# Editing a nanobody against protein arginine N-methyltransferase 6

A phenylalanine sits on a loop beside the helices that form most of this site on the target, protein arginine N-methyltransferase 6. The binder is a 115-residue nanobody. Every structure and binding outcome here comes from computation, and none from experiment.

Target sequence: MIEDQVRTDAYHKAIMQDPSFVKDKIVCDVGCGSGILSLFCAQAGAKKVYAIEASQIAMLAKKSVIANGFEDIITVLEGRAEDVELPEKVDVIVSEWMGYMMLYETMLPSVLHIRDKWLKPVSCN

Starting nanobody: QLQLVESGGGLVQAGGSMRLSCAASRNITYYAMGWHRQAPGKQRELVAKIYGYRTKYADSVKGRFTISRDNTKNTVYLQMNSLKVEDTAVYYCAALHILTHDSYWGQGTQVTVSS

A model of the two together, with the target as the first chain:
């Protein structure tokens, strides 16, 4: 299906065209799936990526991290976003699900939980 | 299948420079690209790797070699400066798909550094 390729290309472009979005930042990938967004963030220079995935697909993400040599940058956390404990607050949240139709709305509570609990507050000026 | 073709190798005097090119048969956006080399009687070793904005170099070439890529031309380059006799080897282009982990190799190009 060409549609999934187009979405993947759009995420890649969004991250790689302006790597300052994630360069030297601490990133959380909520519902990382195969880990593709986490890989893009690491490639763009992220300092650290916490990739959260509740399903057995997390094993695939872990294999991709190893194969790409990003073990020291990407940590895959198997579990629900509501249950995982991050070792630090994060600068940026990414999620493949934020662009999907309403059939994927069950991811929104997980993204909001991570935002509320782990996202660093925005500095005044 | 992704095909990789190296070019730019040849004979060069020590202290000289040479630029290798690797042309890919299709888009390399989702591939980590690299250069490896194999000297006579030695194992193939990583020389340089480029994946997104990150690069990695073997200690023996740091400061002398630079890897780069041009995604619009599906081409990867290795700029080799301050060449030494011990840099003599067959240089191979390699690609690794970041999700499937499929790997591909070129046939190699000979680099010979004379004293």
């Amino acid at each position: 299906m060409i549609e999934d390729q187009v979405r993947t290309d759009a995420y890649h472009k969004a991250i790689m065209q302006d790597p300052s979005f994630v360069k030297d930042k601490i990133v959380c990938d909520v519902g990382c799936g195969s880990g593709i967004l986490s890989l893009f963030c690491a490639q763009a220079g992220a300092k650290k990526v916490y990739a959260i995935e509740a399903s057995q697909i997390a094993m695939l993400a872990k294999k991709s991290v190893i194969a790409n040599g990003f073990e020291d940058i990407i940590t895959v956390l198997e579990g629900r976003a509501e249950d995982v404990e991050l070792p630090e607050k994060v600068d940026v949240i990414v999620s493949e699900w934020m662009g999907y139709m309403m059939l994927y709305e069950t991811m929104l509570p997980s993204v909001l939980h991570i935002r509320d609990k782990w996202l660093k507050p925005v500095s005044c000026n | 299948q992704l095909q990789l073709v190296e070019s730019g190798g040849g004979l060069v005097q020590a202290g000289g420079s040479m630029r290798l090119s690797c042309a890919a048969s299709r888009n390399i956006t989702y591939y980590a690209m690299g250069w490896h080399r194999q000297a006579p009687g030695k194992q193939r070793e990583l020389v340089a790797k480029i994946y997104g904005y990150r690069t990695k170099y073997a200690d023996s070439v740091k400061g002398r070699f630079t890897i780069s890529r041009d995604n619009t031309k599906n081409t990867v380059y290795l700029q080799m400066n301050s060449l030494k006799v011990e840099d003599t080897a067959v240089y191979y282009c390699a690609a690794l798909h970041i999700l499937t982990h499929d790997s591909y190799w070129g046939q190699g190009t000979q680099v010979t550094v004379s004293s």

Numbering runs sequentially along each chain, without an antibody scheme. All three binding loops, CDR1 to CDR3, meet the target. Each variant makes one edit to the parent sequence, the best nanobody so far, and is compared with it.

## Leu99→Met

Problem: True or false: relative to the parent sequence, Leu99→Met would favor binding.

Solution: True, as predicted. Both side chains rest against target Ile36 from CDR3, so the contacts leave the gain unexplained. Met99 joins the parent sequence.

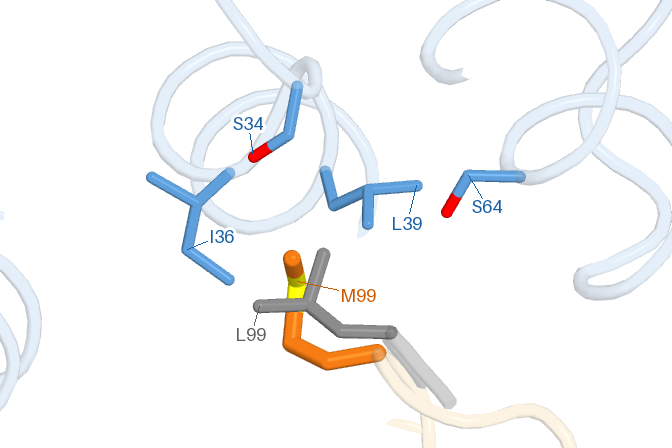
Leu99→Met, with the old side chain gray, the new one orange, and target Ser34, Ile36, Leu39 and Ser64 blue. Dashes in these pictures mark polar contacts in a single prediction; some don't hold up in repeat predictions, and the text doesn't count them.

## Tyr30→Phe

Problem: What's the effect of Tyr30→Phe on binding?

Solution: Negative, with a large predicted loss. This CDR1 tyrosine lies against target Thr8, Asp9, His12 and Phe40 and hydrogen-bonds to Asp9. Phenylalanine lacks its hydroxyl, and the variant cannot be placed reliably. Tyr30 stays.

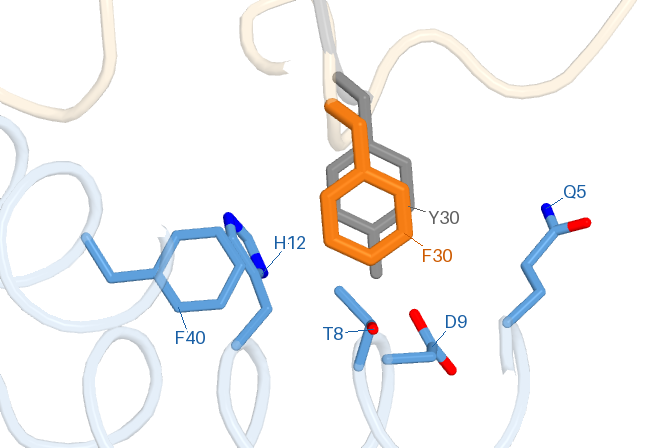
Tyr30→Phe beside target Thr8, Asp9, His12 and Phe40.

## Thr29→Val

Problem: Is Thr29→Val worth making?

Solution: Probably not; binding is predicted to fall sharply. Thr29, in CDR1, only grazes target His12. Valine swaps its hydroxyl for a methyl and yields no trustworthy complex, which so light a contact does not explain. Thr29 stays.

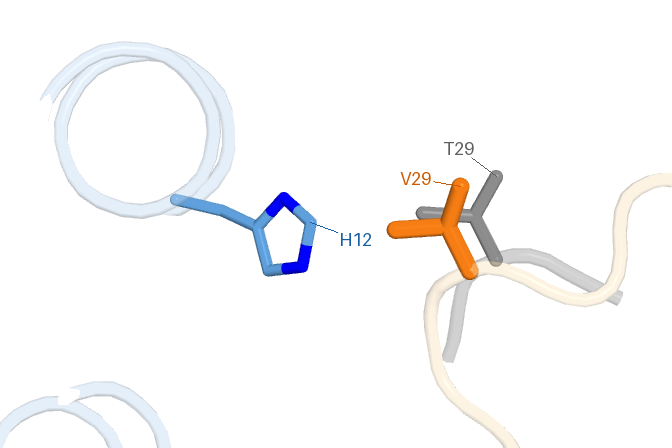
Thr29→Val beside target His12.

## Gly52→Val

Problem: Does Gly52→Val leave binding unchanged?

Solution: No, predicted binding drops steeply. Gly52, in CDR2, just brushes target Met16 and Gln43. With valine the binding geometry is uncertain, perhaps because a side chain has no room here. Glycine is kept.

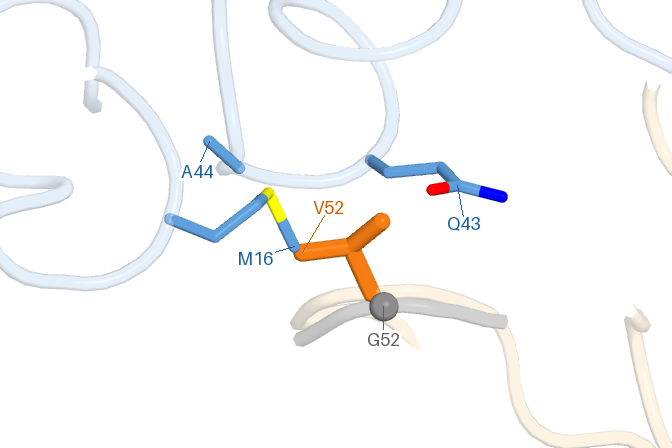
Gly52→Val laid onto the parent's pose, near target Met16, Gln43 and Ala44.

## Ile98→Leu

Problem: How would you describe the impact of Ile98→Leu on binding?

Solution: Strongly negative, by prediction. Ile98, in CDR3, contacts target Phe40 and Asn68, and its backbone hydrogen-bonds to Asn68. Leucine is equally large but branches farther from the backbone, and gives no dependable pose, suggesting that shape matters. Ile98 stays.

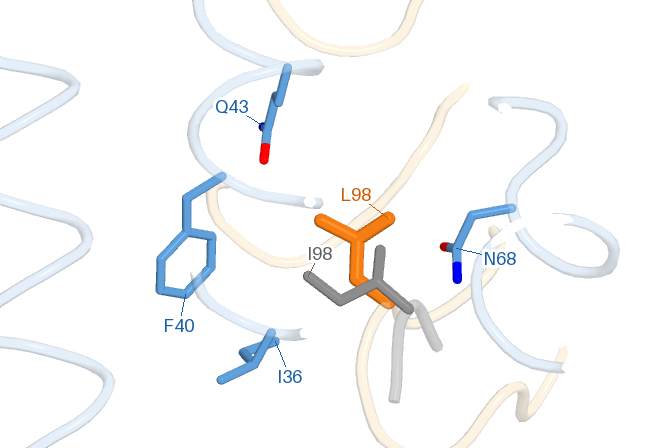
Ile98→Leu among target Ile36, Phe40, Gln43 and Asn68.

## Tyr30→Gln

Problem: True or false: Tyr30→Gln would favor binding.

Solution: False; it is predicted to disfavor binding heavily. Glutamine can hydrogen-bond but has no ring to lay against target His12 and Phe40. No credible complex emerges, so polarity alone seems insufficient, and the edit is dropped.

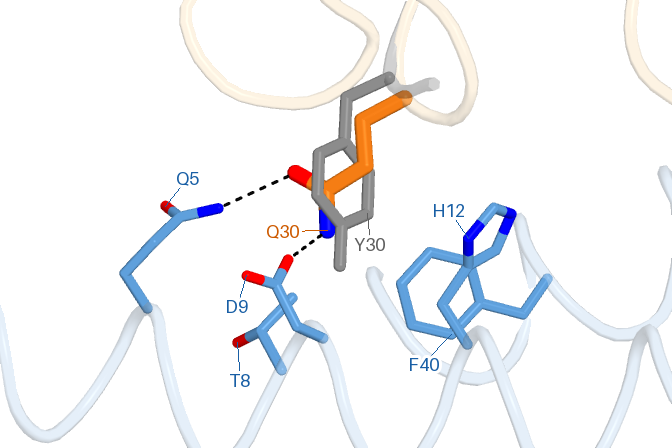
Tyr30→Gln beside target Thr8, Asp9, His12 and Phe40.

## Met99→Asp

Problem: What does Met99→Asp do to binding?

Solution: Neutral is the prediction. Aspartate touches target Ile36 as methionine does, while binder Ile98 trades packing against target Asn68 for Leu39. Position 99 apparently need not be hydrophobic. The parent sequence keeps Met99.

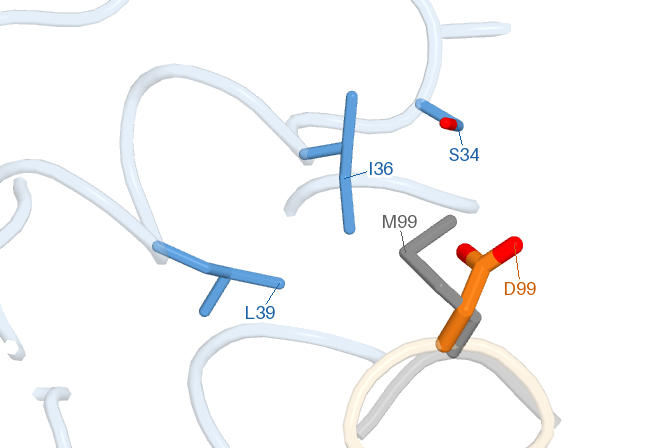
Met99→Asp near target Ser34, Ile36 and Leu39.

## Gly52→Ser

Problem: Consider Gly52→Ser for the binder. Is it worth it?

Solution: Probably not; a large fall in binding is predicted. Glycine's faint contact with target Met16 and Gln43 gives way to an uncertain pose. Even a small side chain may crowd this spot, and Gly52 stays.

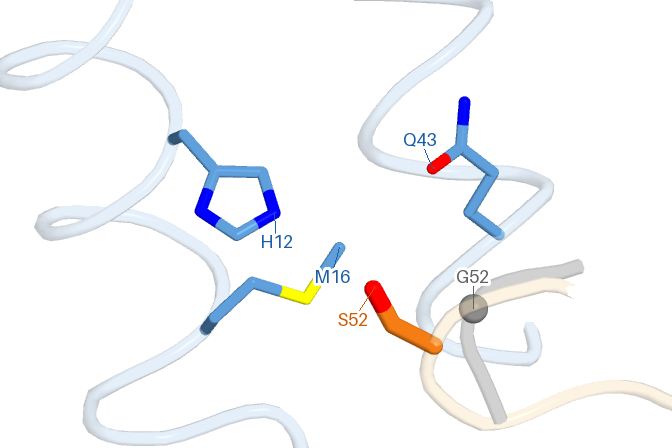
Gly52→Ser near target His12, Met16 and Gln43.

## Ile98→Thr

Problem: Does Ile98→Thr leave binding unchanged?

Solution: No, predicted binding goes up. Threonine keeps the backbone hydrogen bond to target Asn68, packs against Leu39 in place of Phe40 and Asn68, and adds a hydrogen bond to Gln43. Binder Met99 now also reaches target Phe40. The gain plausibly comes from keeping isoleucine's branching near the backbone while offering the glutamine a polar partner. Thr98 is carried forward.

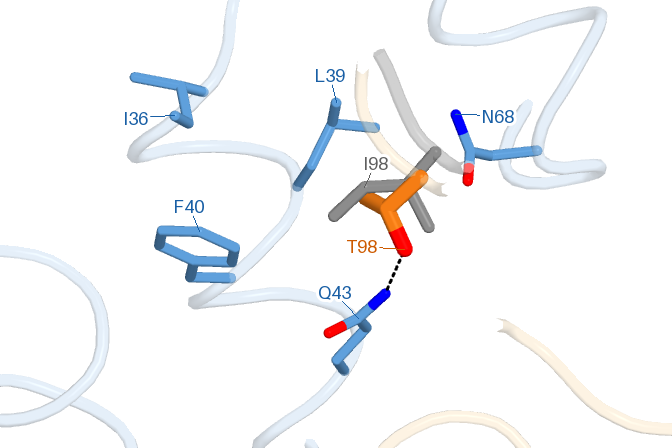
Ile98→Thr among target Leu39, Phe40, Gln43 and Asn68.

## Tyr30→Phe

Problem: With Thr98 in place, how would you describe the impact of Tyr30→Phe?

Solution: Strongly negative for modelled binding. The ring still lies against target Thr8, His12 and Phe40 and touches Asp9, but the hydrogen bond to Asp9 is gone. Because the packing survives, the loss points to the pairing of hydroxyl and carboxylate. Tyrosine is kept.

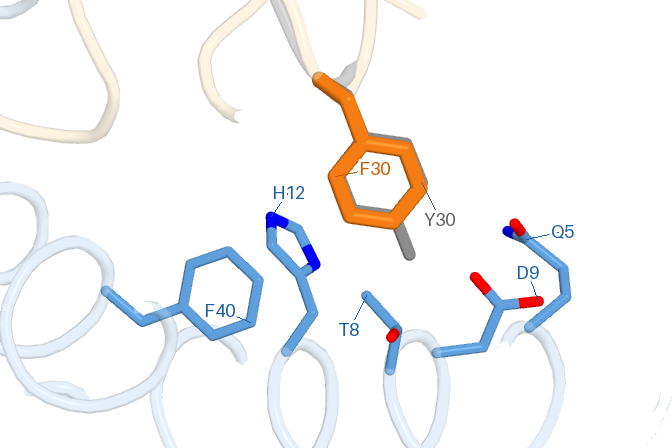
Tyr30→Phe with target Thr8, Asp9, His12 and Phe40.

## Tyr51→Gln

Problem: True or false: relative to the parent sequence, Tyr51→Gln would favor binding.

Solution: True, and the predicted gain is large. Glutamine preserves this CDR2 position's contact with target Phe70, the loop phenylalanine, and adds a hydrogen bond to the backbone of target Asn68. That bond, made by a slimmer and more flexible residue, seems to outweigh a contact lost between binder Tyr53 and target Ala44. Gln51 joins the parent sequence.

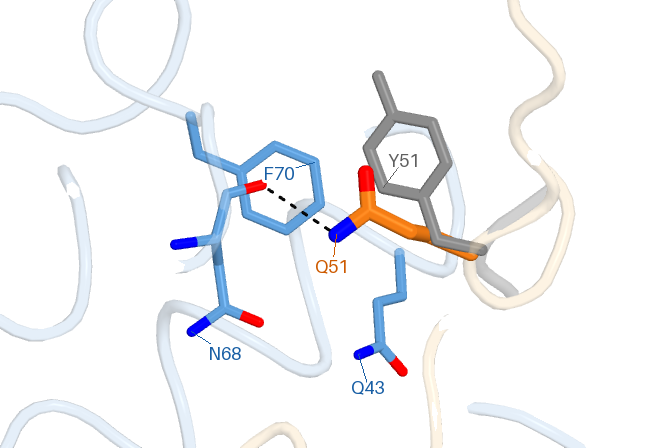
Tyr51→Gln beside target Gln43, Asn68 and Phe70.

## Thr98→Leu

Problem: What's the effect of Thr98→Leu on binding?

Solution: Negative, as computed. Leucine retains the contact with target Leu39 and the backbone bond to Asn68, and spreads onto Ile36, Phe40 and Gln43. However, it loses the hydrogen bond to Gln43, which the wider packing apparently cannot repay. Thr98 stays.

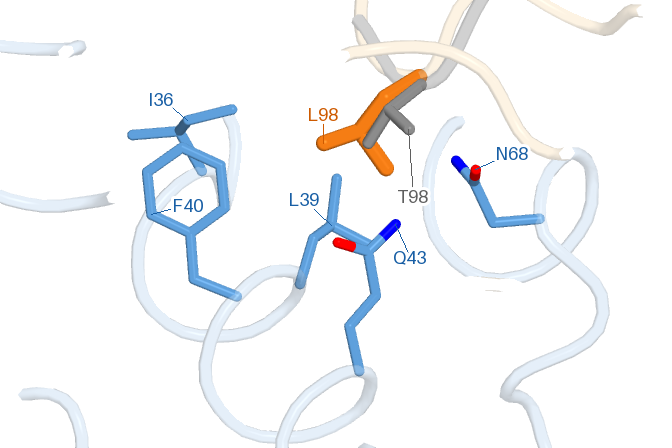
Thr98→Leu among target Ile36, Leu39, Phe40, Gln43 and Asn68.

## His101→Phe

Problem: Is His101→Phe worth making?

Solution: Probably not; binding is predicted to weaken greatly. His101, in CDR3, sits against target Ser64 and Ala67 and hydrogen-bonds to the serine. Phenylalanine has no ring nitrogens for such a bond, which may be why no reliable complex results. Histidine is kept.

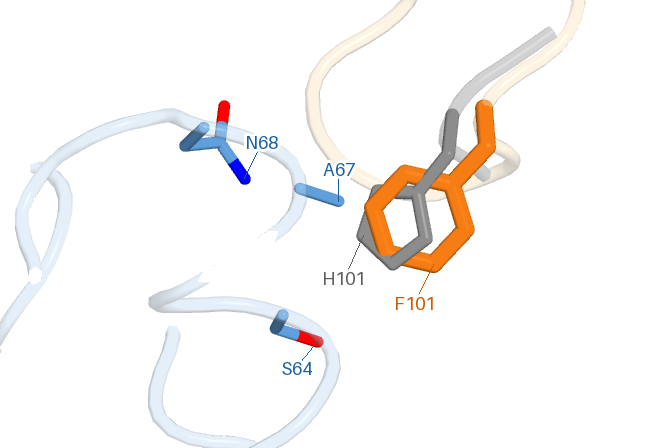
His101→Phe near target Ser64, Ala67 and Asn68.

## Gly52→Ser

Problem: With Gln51 and Thr98 in place, does Gly52→Ser leave binding unchanged?

Solution: No, computed binding falls a long way. Glycine still skims target Met16 and Gln43, and serine again leaves the pose in doubt. The gains elsewhere do not appear to make this position more tolerant, and Gly52 stays.

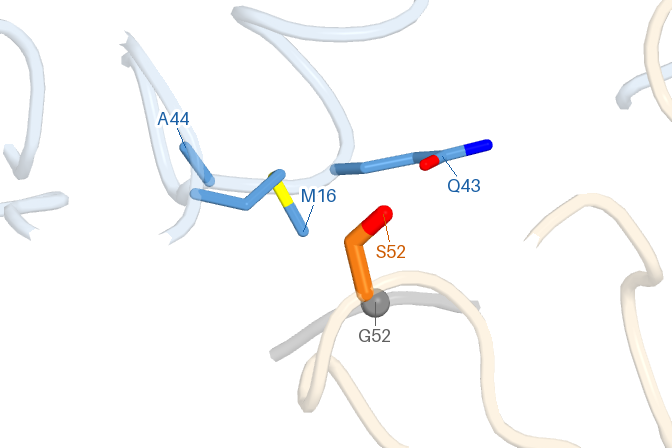
Gly52→Ser laid onto the parent's pose, near target Met16, Gln43 and Ala44.

## Gly52→Thr

Problem: How would you describe the impact of Gly52→Thr on binding?

Solution: Very negative, by prediction. Threonine brings a branch and a hydroxyl to the spot beside target Met16 and Gln43, and no convincing arrangement emerges. Besides leaving space, glycine may permit a backbone turn that other residues resist. The edit is dropped.

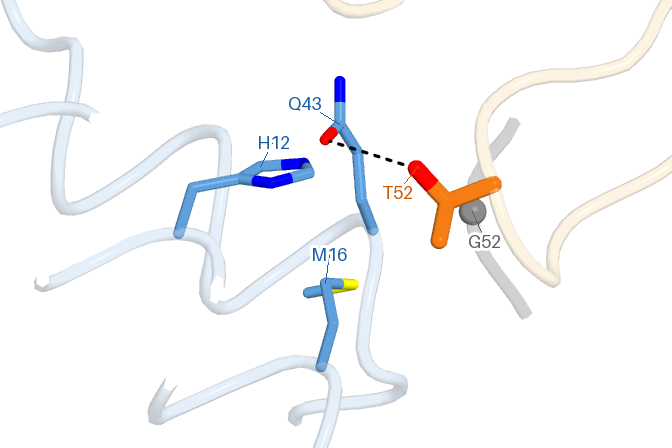
Gly52→Thr near target His12, Met16 and Gln43.

## Tyr53→Asn

Problem: True or false: Tyr53→Asn would favor binding.

Solution: False; it is expected to disfavor binding. This CDR2 tyrosine covers target Met16 and Pro19 and hydrogen-bonds to the Met16 backbone. Asparagine keeps the backbone-to-backbone bond with target Gln43 and picks up Ala44, but loses Met16 and Pro19, probably because it is too short. Tyr53 stays.

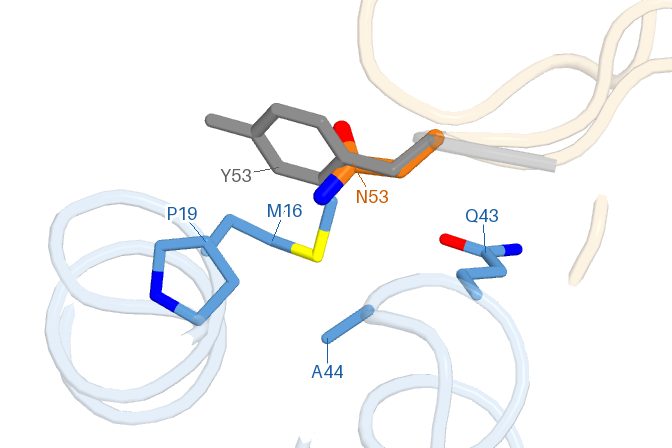
Tyr53→Asn beside target Met16, Pro19, Gln43 and Ala44.

## Tyr30→Asp

Problem: What's the effect of Tyr30→Asp on binding?

Solution: Negative, and the predicted loss is large. Aspartate removes the ring that meets target Thr8, His12 and Phe40, and its charge may repel target Asp9. Without a dependable model of this complex, that remains an inference. Tyr30 stays.

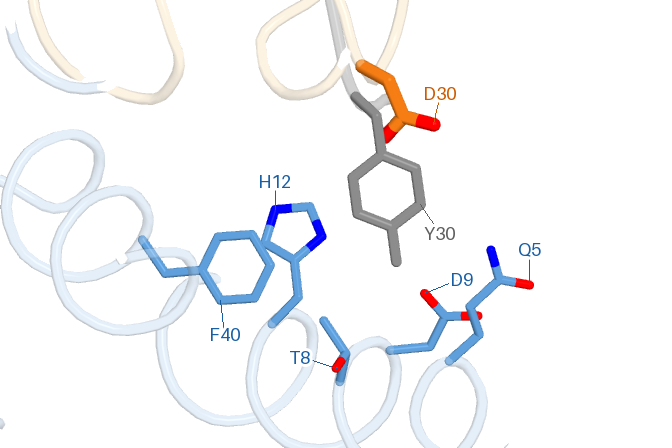
Tyr30→Asp beside target Thr8, Asp9, His12 and Phe40.

## Gly52→Val

Problem: Is Gly52→Val worth making in the current parent sequence?

Solution: Probably not; a steep drop in binding is predicted. Replacing the glycine next to target Met16 and Gln43 once more leaves the nanobody without a clear placement, consistent with crowding or backbone strain. Glycine is kept.

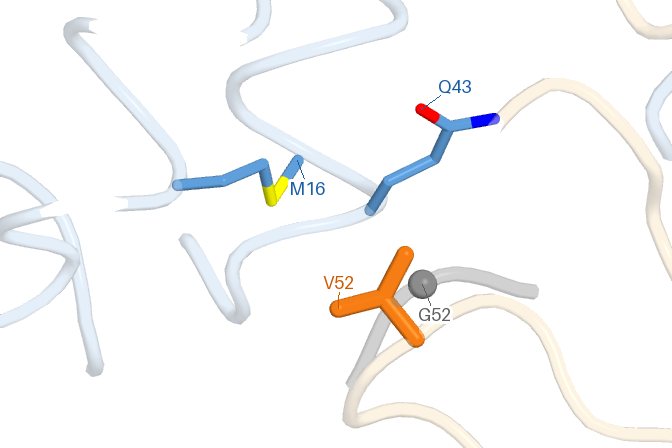
Gly52→Val near target Met16 and Gln43.

## The resulting design

The best design overall carries Tyr51→Gln/Ile98→Thr/Leu99→Met. It is predicted to bind far better than the starting nanobody, and its interface is modelled with confidence.

Final sequence: QLQLVESGGGLVQAGGSMRLSCAASRNITYYAMGWHRQAPGKQRELVAKIQGYRTKYADSVKGRFTISRDNTKNTVYLQMNSLKVEDTAVYYCAALHTMTHDSYWGQGTQVTVSS

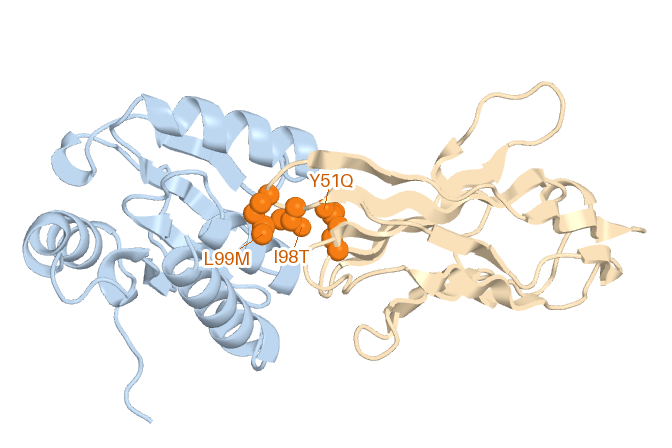
The whole complex, with the target pale blue, the binder pale orange, and the side chains from Tyr51→Gln/Ile98→Thr/Leu99→Met as orange spheres.

## What this target wants from a binder

The predictions favor side chains that both pack and hydrogen-bond. In CDR1, that means Tyr30, with its ring against target His12 and Phe40 and its hydroxyl available to Asp9.

In CDR2, they favor residues that reach the target's backbone. Binder Gln51 bonds to target Asn68 while touching Phe70, and binder Tyr53 bonds to target Met16 while covering Pro19. Binder Arg54, which no variant tests, bonds to the backbone of target Ala42 and Ala46 and lies against Phe70 and Ile73.

In CDR3, they favor a small, polar Thr98 facing target Gln43, and the binder's His101 facing target Ser64. Position 99 is more permissive, with methionine ahead of leucine and aspartate about level with methionine.

The predictions disfavor serine, threonine or valine in place of binder Gly52, and valine in place of Thr29, although both positions hardly meet the target. They also disfavor losing the tyrosine at binder position 30 or 53, placing leucine at 98, and exchanging the histidine at 101 for a nonpolar ring.